The target was a BIG2 domain-containing protein from Bacteroidales bacterium, and the binder was a nanobody, whose three variable loops (CDR1 to CDR3) supply most of its contacts. The site poses a mixed chemical problem. Greasy residues (Ile45, Met47, Val49, Ile103, Ile105, Phe106) lie among acidic ones (Asp51, Glu52, Glu96, Glu131), with a lone arginine, Arg98, close by. A binder must bury the first group, offer positive or polar partners to the second, and place a negative charge near Arg98. All structures and outcomes here were computed; they reflect predicted interface quality and have no experimental backing. Both chains are numbered sequentially as shown.

Target sequence: MRNRMIINSLVCFLCISCIRSDGENLIQEINNDFLERIELSKKHIIMNVGDEILLCDIITGKFFSDYENTIIITHYPSNITVPEYNWMSSDPMVAEIRDNKLIGIFPGEALLIVKVKGLDEEAICSVTVLE

Starting design, the first baseline: QVQLVESGGGSVQAGGSLRLSCAASGTTSNIYIMGWFRQAPGKEREGVAALLVSDGSTYYADSVKGRFTVSLDNAKNTVYLQMNSLKPEDTALYYCAAYPKRRLGEPRPRYSSYWGQGTQVTVSA

The two are predicted to dock like this:
């Protein structure tokens, strides 16, 4: 099939292309493992002391129906390896991250920050913990 | 329902120590976080220390780190606040609070916290 190059872009044979005689398969490298950005499903949350909110990637998050108690991180483009994430709280006294959950500890304000390991890409969600 | 009773408050000179107790009774099996708050006259109530009941992890306000220690006696359902190196600015009414655990996917409970009546701590210069 002479149009294999087109389907090649699907996924796997990104390899593809060619192959160019100059030995450049730069397209393949660009399509593979290139992270453009990340996003959080929420930018602001309100929770009470003792509440737990699950923190998960988009792949894992497809298995949860409780959107209200979940924050999902989405990576772009979607067809790359799921990045390794580091979650942090700006104030663990107010809200702490434990076992892939954000836990409300004390009333106050904090930031939930996620970074991609090894990159400067990050996303932030503001957190208000109420009594 | 959960009832909390604080005790151990009193007057002490600066540099002294006090130990506050908060005894919890009632349906305490759901309690996830226990904490101490304080309120000085004319000031907003502020968090002092907290403890996760499940594993004993502790959290402290910056103003009390290194001086105060929160601990739990599970057998007695009692949380303690050991206050050392007390300063006049620690003078306040101290409250114990208890917070139940919320399951993922369930509606927010009607009773989100339980509070005691408070115990007075006065630190003189």
């Amino acid at each position: 099939m002479r149009n294999r190059m087109i389907i090649n872009s699907l996924v796997c044979f990104l390899c593809i292309s060619c192959i160019r005689s100059d030995g450049e398969n730069l397209i393949q490298e660009i399509n593979n493992d290139f992270l453009e950005r990340i996003e959080l499903s929420k930018k602001h949350i309100i929770m009470n002391v003792g509440d737990e909110i699950l923190l998960c990637d988009i792949i894992t998050g497809k298995f949860f129906s409780d959107y209200e108690n979940t924050i999902i991180i989405t990576h772009y483009p979607s067809n790359i390896t799921v990045p390794e994430y580091n979650w942090m709280s700006s104030d663990p006294m107010v809200a702490e991250i434990r076992d892939n959950k954000l836990i409300g500890i004390f009333p106050g304000e904090a930031l939930l920050i996620v970074k991609v390991k090894g990159l400067d890409e990050e996303a932030i969600c503001s957190v208000t913990v109420l009594e | 329902q959960v009832q909390l009773v604080e005790s151990g408050g009193g007057s002490v000179q600066a540099g002294g120590s006090l130990r506050l107790s908060c005894a919890a009774s009632g349906t305490t099996s759901n309690i996830y976080i226990m904490g101490w708050f304080r309120q000085a006259p004319g000031k907003e109530r502020e968090g002092v220390a907290a403890l996760l009941v499940s594993d004993g992890s502790t959290y402290y306000a910056d103003s009390v780190k290194g001086r105060f220690t929160v601990s739990l006696d599970n057998a007695k359902n009692t949380v303690y606040l050991q206050m050392n190196s007390l300063k006049p600015e620690d003078t306040a009414l101290y409250y114990c609070a208890a917070y139940p655990k919320r399951r993922l996917g369930e509606p927010r409970p009607r009773y989100s916290s339980y509070w005691g009546q408070g115990t007075q701590v006065t630190v003189s210069a």

## Variant 1: position 99

Introducing isoleucine in place of Tyr99 was predicted to lower binding to the target by a wide margin, so the starting design remained the baseline. Tyr99, in CDR3, had packed against the target's Val49 and Glu131. No reliable pose emerged for the variant, leaving its new contacts unknown. Loss of the aromatic ring is a plausible cause.

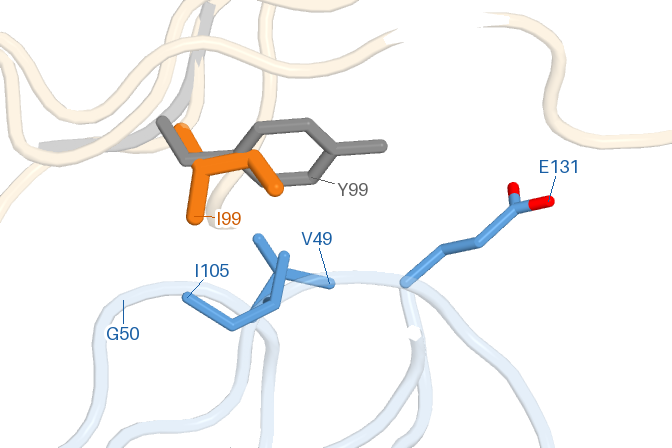
Isoleucine (orange) in place of the binder's Tyr99 (gray), laid onto the baseline pose near the target's Val49, Gly50, Ile105 and Glu131 (blue). Each close-up shows one of several predicted models, with close polar atoms joined by dashes; the text goes by what most predictions agree on, which may be fewer bonds.

## Variant 2: positions 99 and 108

Under leucine in place of Tyr99 combined with proline in place of Arg108, predicted affinity for the target went down, and the baseline was kept. Both residues belong to CDR3; Arg108 had packed on the target's Asn48. The interface could not be modelled with confidence. Leucine, like isoleucine, lacks an aromatic ring, which may have contributed, but the two effects cannot be separated.

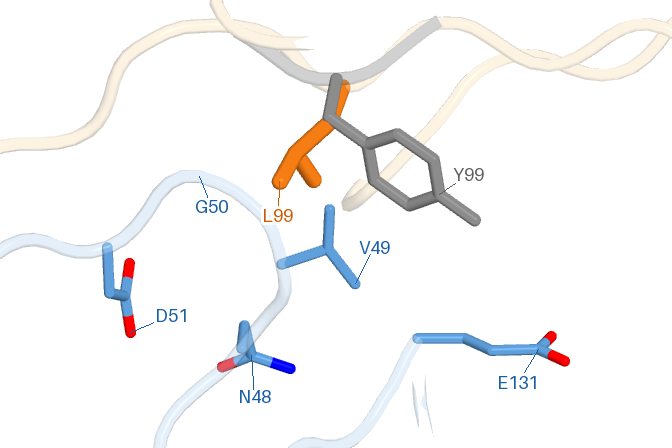
Leucine in place of Tyr99, laid onto the baseline pose beside the target's Asn48, Val49, Gly50, Asp51 and Glu131.

## Variant 3: positions 50 and 105

Checked in silico, lysine in place of Ala50 together with lysine in place of Gly105 looked like a severe binder downgrade, and neither was carried forward. Ala50, in CDR2, had packed on the target's Phe106, while Gly105, in CDR3, only grazed Asn69. The variant's pose was unreliable. A long, charged side chain probably suited the greasy surroundings of Phe106 poorly, though the pair was not tested separately.

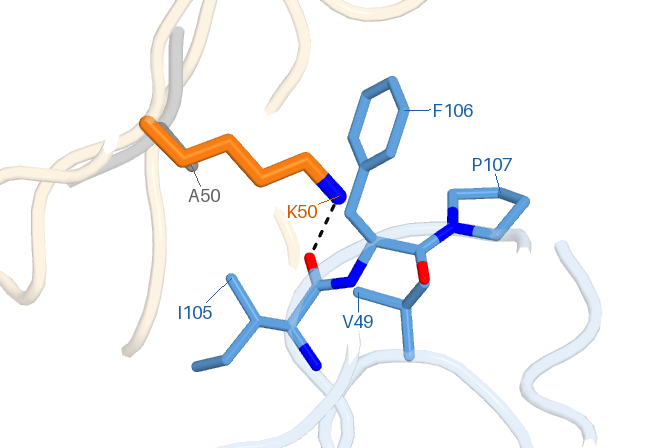
Lysine in place of Ala50, near the target's Val49, Ile105, Phe106 and Pro107.

## Variant 4: position 33

Introducing methionine in place of Ile33 was predicted to lower binding to the target sharply; the baseline was unchanged. Ile33, in CDR1, had packed against the target's Val49 and Ile105. Methionine is also nonpolar, so lost greasiness does not account for the drop. Its different shape may matter, but without a trustworthy pose the contacts could not settle this.

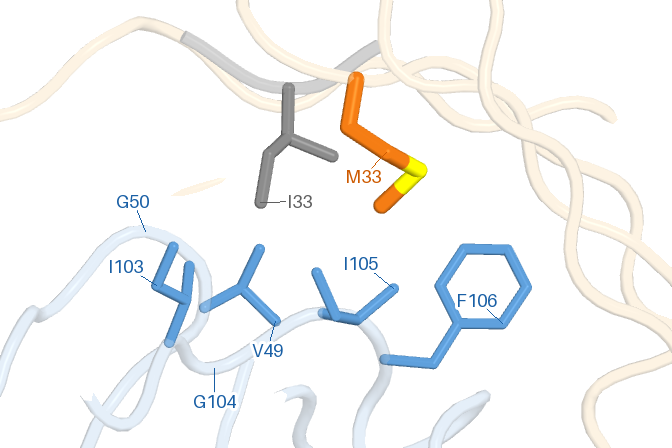
Methionine in place of Ile33, near the target's Val49, Gly50, Ile103, Gly104, Ile105 and Phe106.

## Variant 5: positions 33 and 59

Under threonine in place of Ile33 with arginine in place of Tyr59, predicted affinity for the target held steady, so the baseline stayed. Thr33 hydrogen-bonded to the backbone of the target's Ile105 and packed on Phe106. In CDR2, Tyr59 had packed on Glu96 and Ile105 and hydrogen-bonded to Arg98; Arg59 instead formed a salt bridge with Glu96 and packed on Met93 and Ile105, but sat near the like-charged Arg98. Elsewhere, Tyr32 lost its hydrogen bond to Glu52 and Arg102 its salt bridge with Asp51. Gains and losses appeared to offset each other.

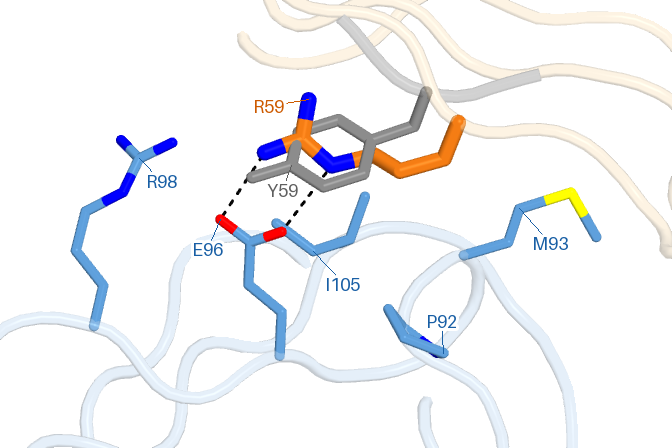
Arginine in place of Tyr59, with the target's Pro92, Met93, Glu96, Arg98 and Ile105.

## Variant 6: positions 55 and 59

Checked in silico, valine in place of Asp55 plus alanine in place of Tyr59 looked like a large binder downgrade, and the baseline was retained. Both CDR2 residues had engaged the target's Arg98, Asp55 through a salt bridge and Tyr59 through a hydrogen bond. No dependable pose was obtained. Neither replacement side chain can form those polar contacts, a likely reason for the fall, although the two shares remain unknown.

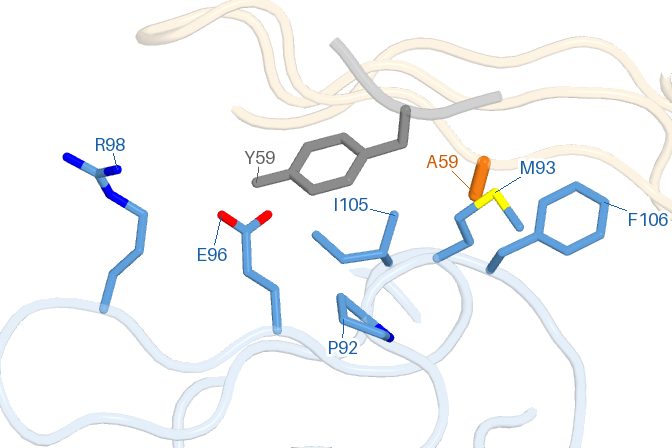
Alanine in place of Tyr59, near the target's Pro92, Met93, Glu96, Arg98, Ile105 and Phe106.

## Variant 7: positions 99 and 108

Introducing isoleucine in place of Tyr99 and tyrosine in place of Arg108 was predicted to lower binding to the target greatly, leaving the baseline as it was. Arg108 had packed on the target's Asn48. Isoleucine at 99 had already given a large predicted loss alone, and a new aromatic ring at 108 evidently did not rescue it. The model gave no clear view of the new contacts.

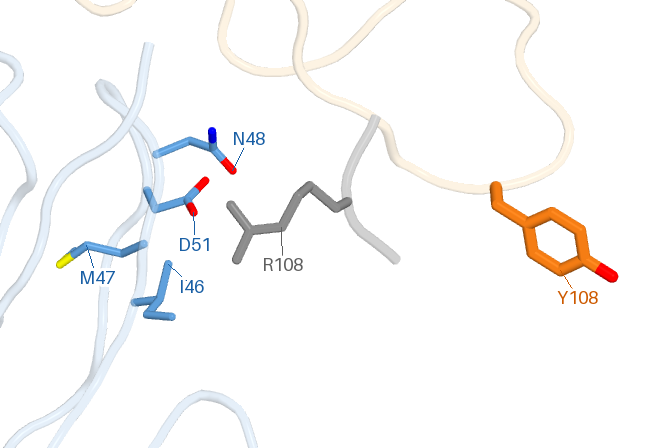
Tyrosine in place of Arg108, laid onto the baseline pose near the target's Ile46, Met47, Asn48 and Asp51.

## Variant 8: positions 58 and 99

Under proline in place of Thr58 with leucine in place of Tyr99, predicted affinity for the target held steady, and the baseline was not replaced. Here the binder settled in a different pose. Leu99 packed on the target's Phe63, Phe64 and Tyr67, and the backbone of Pro58 hydrogen-bonded to Ser78, whereas Thr58 had made no steady contact. This result therefore says little about leucine at the original site.

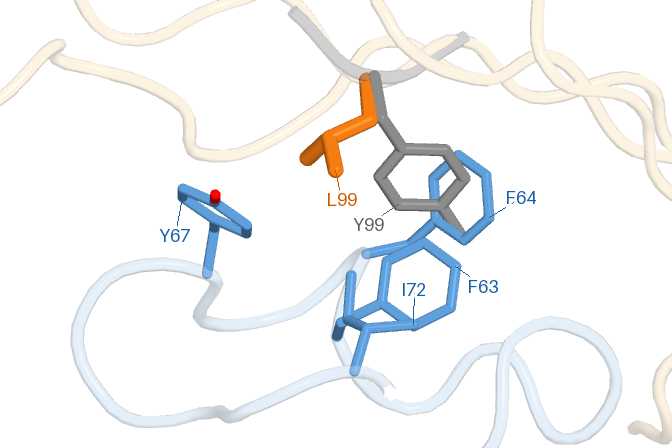
Leucine in place of Tyr99, with the old binder laid onto the new pose, near the target's Phe63, Phe64, Tyr67 and Ile72.

## Variant 9: positions 32 and 57

Checked in silico, asparagine in place of Tyr32 together with lysine in place of Ser57 looked like a major binder upgrade, and it became the new baseline. In CDR1, Tyr32 had packed on the target's Gly50, Glu52 and Ile103 and hydrogen-bonded to Glu52. Asn32 kept that bond and added one to the backbone of Gly50. In CDR2, Ser57 gave up a hydrogen bond to Arg98; Lys57 formed a salt bridge with Glu96 but lay near Arg98. The compact polar side chain at 32 may have helped, but the gain belongs to the pair.

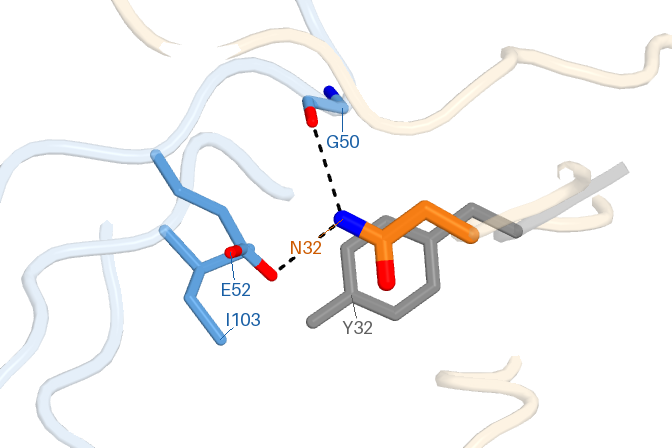
Asparagine in place of Tyr32, beside the target's Gly50, Glu52 and Ile103.

## Variant 10: position 32

Introducing lysine in place of Asn32 was predicted to lower binding to the target severely, so Asn32 stayed in the baseline. Its hydrogen bonds to Glu52 and the backbone of Gly50 were put at risk. Lysine's positive charge could in principle suit Glu52, so charge alone does not explain the loss; its greater length may have fitted poorly. The predicted pose was too uncertain to tell.

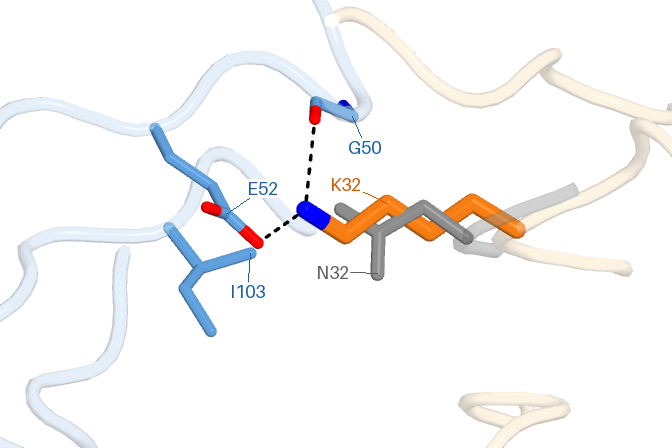
Lysine in place of Asn32, near the target's Gly50, Glu52 and Ile103.

## Variant 11: positions 32 and 102

Under tyrosine in place of Asn32 and tyrosine in place of Arg102, predicted affinity for the target went down, and the baseline held. Tyr32 regained its packing on Gly50, Glu52 and Ile103 and kept a hydrogen bond to Glu52. In CDR3, however, Arg102 had formed a salt bridge with the target's Asp51, a hydrogen bond to Asn48 and backbone pairing with Gly50 and Glu52; Tyr102 made only slight contact with Gly50 and Asp51. Losing the positive charge opposite Asp51 probably contributed.

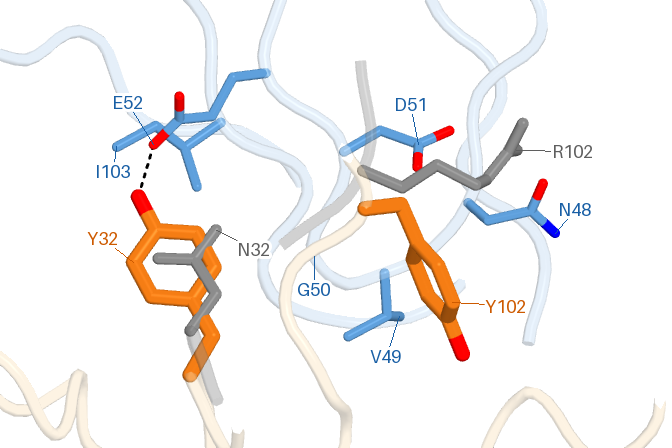
Tyrosine in place of both Asn32 and Arg102, near the target's Asn48, Val49, Gly50, Asp51, Glu52 and Ile103.

## Variant 12: positions 57 and 108

Checked in silico, alanine in place of Lys57 with leucine in place of Arg108 looked like a clear binder upgrade, and both substitutions entered the baseline. Ala57 gave up the salt bridge with the target's Glu96 and touched Arg98 only lightly, while Asp55 gained packing on Arg98. Position 108 made slight contact with Asn48 before and after. Relief of the like charges near Arg98 is one possible reason, though the two changes were not separated.

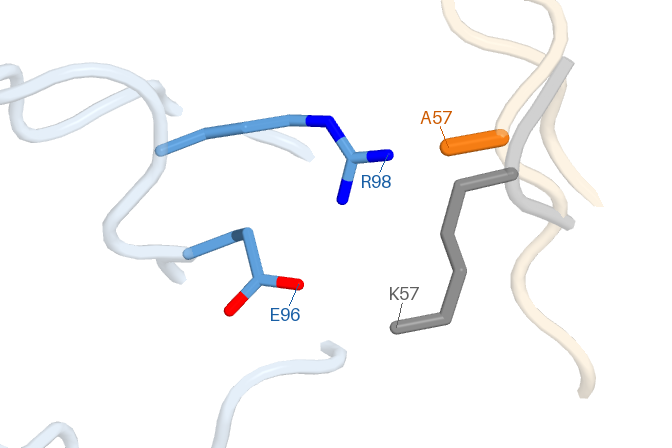
Alanine in place of Lys57, beside the target's Glu96 and Arg98.

## Variant 13: positions 55 and 99

Introducing glutamine in place of Asp55 and proline in place of Tyr99 was predicted to lower binding to the target heavily; the baseline was kept. Asp55 had packed on and salt-bridged Arg98, and Tyr99 had packed on Val49. Glutamine is polar but uncharged, so it cannot replace the salt bridge, a likely part of the loss. The variant's own contacts could not be trusted.

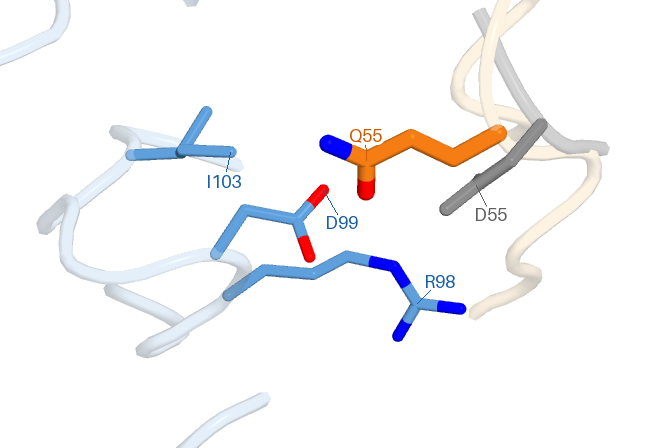
Glutamine in place of Asp55, laid onto the baseline pose near the target's Arg98, Asp99 and Ile103.

## Variant 14: positions 32 and 33

Under tyrosine in place of Asn32 plus valine in place of Ile33, predicted affinity for the target went down steeply, and neither was adopted. Asn32 had hydrogen-bonded to Glu52 and the backbone of Gly50, while Ile33 had packed on Val49. Valine is nonpolar but smaller, and may have filled the space less well. Without a reliable pose, the contributions could not be divided.

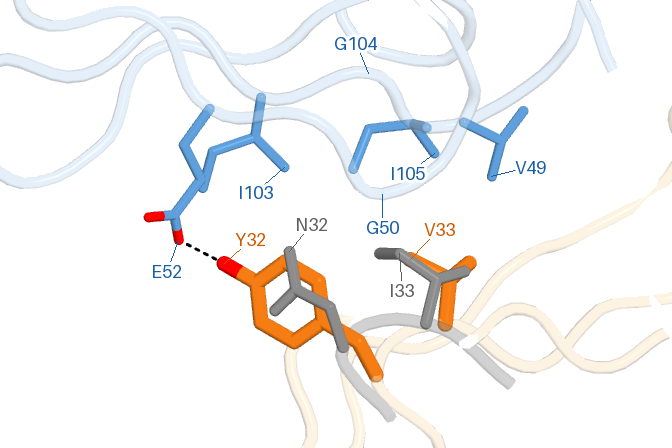
Tyrosine in place of Asn32 and valine in place of Ile33, near the target's Val49, Gly50, Glu52, Ile103, Gly104 and Ile105.

## Variant 15: position 104

Checked in silico, tyrosine in place of Leu104 looked like a clear binder upgrade and became the baseline. Leu104, in CDR3, had packed on the target's Ile45, Met47 and Ile53 and paired with Glu52 backbone to backbone. Tyr104 kept all of this and also packed on Lys42. The larger aromatic side chain probably helped by covering more surface. Asp55 lost its packing on Arg98 but kept the salt bridge.

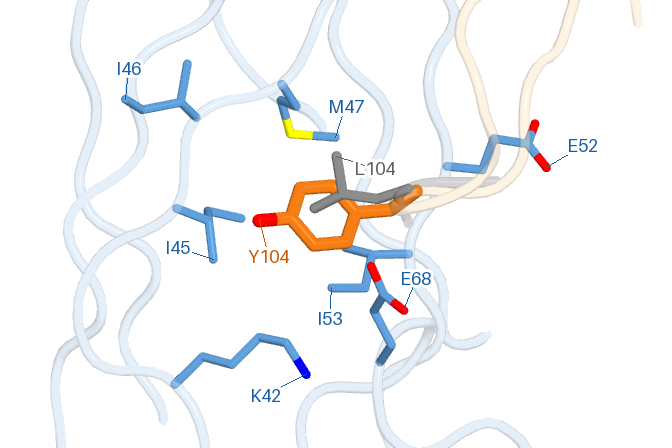
Tyrosine in place of Leu104, near the target's Lys42, Ile45, Ile46, Met47, Glu52, Ile53 and Glu68.

## Variant 16: positions 102 and 104

Introducing methionine in place of Arg102 and phenylalanine in place of Tyr104 was predicted to lower binding to the target by a large amount, so the baseline stood. Methionine cannot supply the salt bridge that Arg102 made with Asp51, a likely contributor. Phenylalanine retains the ring but not the hydroxyl; whether that mattered cannot be judged from this pair, whose pose was unresolved.

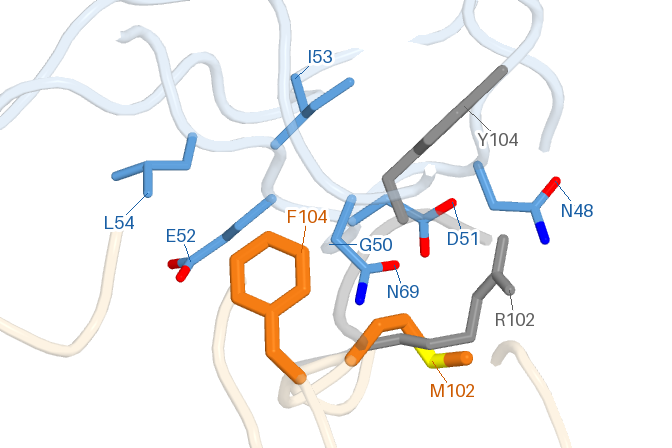
Phenylalanine in place of Tyr104 and methionine in place of Arg102, laid onto the baseline pose near the target's Asn48, Gly50, Asp51, Glu52, Ile53, Leu54 and Asn69.

## Variant 17: positions 32 and 55

Under alanine in place of Asn32 with arginine in place of Asp55, predicted affinity for the target went down markedly, and the baseline was unchanged. Ala32 made no steady contact. Arg55 packed on the target's Arg98 and salt-bridged Asp99, but placed like charges together where Asp55 had formed a salt bridge. Lys101 gained a salt bridge with Glu52, yet Tyr59 lost its hydrogen bond to Glu96. The charge reversal probably contributed.

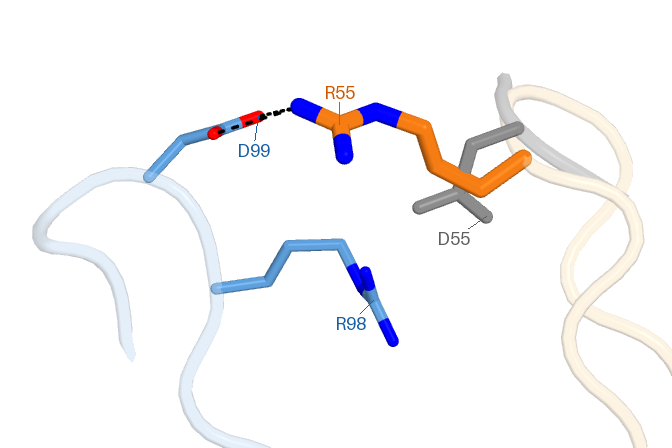
Arginine in place of Asp55, beside the target's Arg98 and Asp99.

## Variant 18: positions 99 and 104

Checked in silico, arginine in place of Tyr99 and leucine in place of Tyr104 looked like a pronounced binder downgrade, and the baseline was kept. Tyr99 had packed on Val49, and Tyr104 on Lys42, Ile45, Met47 and Ile53. Both substitutions removed an aromatic ring, which may explain the loss, but no sound pose was available to show how.

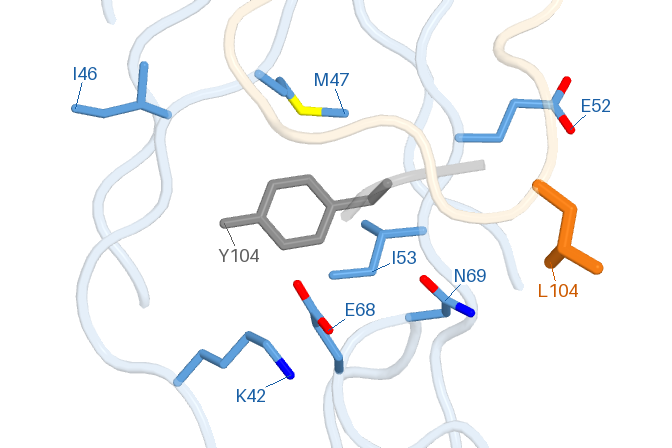
Leucine in place of Tyr104, laid onto the baseline pose near the target's Lys42, Ile46, Met47, Glu52, Ile53, Glu68 and Asn69.

## Final design

The best design overall was the baseline set by Tyr104. It differed from the start by Asn32, Ala57, Tyr104 and Leu108, and its predicted improvement over the start was large.

Final design: QVQLVESGGGSVQAGGSLRLSCAASGTTSNINIMGWFRQAPGKEREGVAALLVSDGATYYADSVKGRFTVSLDNAKNTVYLQMNSLKPEDTALYYCAAYPKRRYGEPLPRYSSYWGQGTQVTVSA

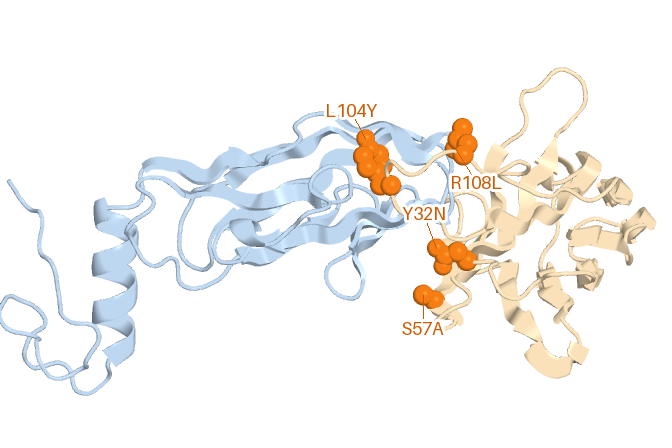
The whole final complex, with the target in pale blue, the binder in pale orange and the side chains that differ from the start as orange spheres.

## What this target favours

The predictions favoured a binder that matched each patch in kind. At 104, a large aromatic side chain suited the patch formed by Ile45, Met47 and Ile53: tyrosine improved on leucine when tested alone. At 99, tyrosine against Val49 was best retained; isoleucine alone was costly, and no other replacement there brought a gain. Position 33 favoured isoleucine over methionine, while threonine was tolerated alongside a change at 59. Small Ala50 and aromatic Tyr59 also appeared worth keeping, on evidence from paired changes.

For the charged residues, the predictions favoured Arg102 facing Asp51 and Asp55 facing Arg98. Every variant that lost either charge fared worse, though always with a second change. At 32, compact, polar asparagine was favoured near Gly50 and Glu52; lysine alone was clearly unfavourable, while the evidence against tyrosine and alanine came from pairs. Alanine at 57 and leucine at 108 were favoured together, so neither can be credited separately.

The main things to avoid were positive charge at 55 near Arg98, bulky charge at 50 beside Phe106, and loss of the aromatic rings at 99 and 104.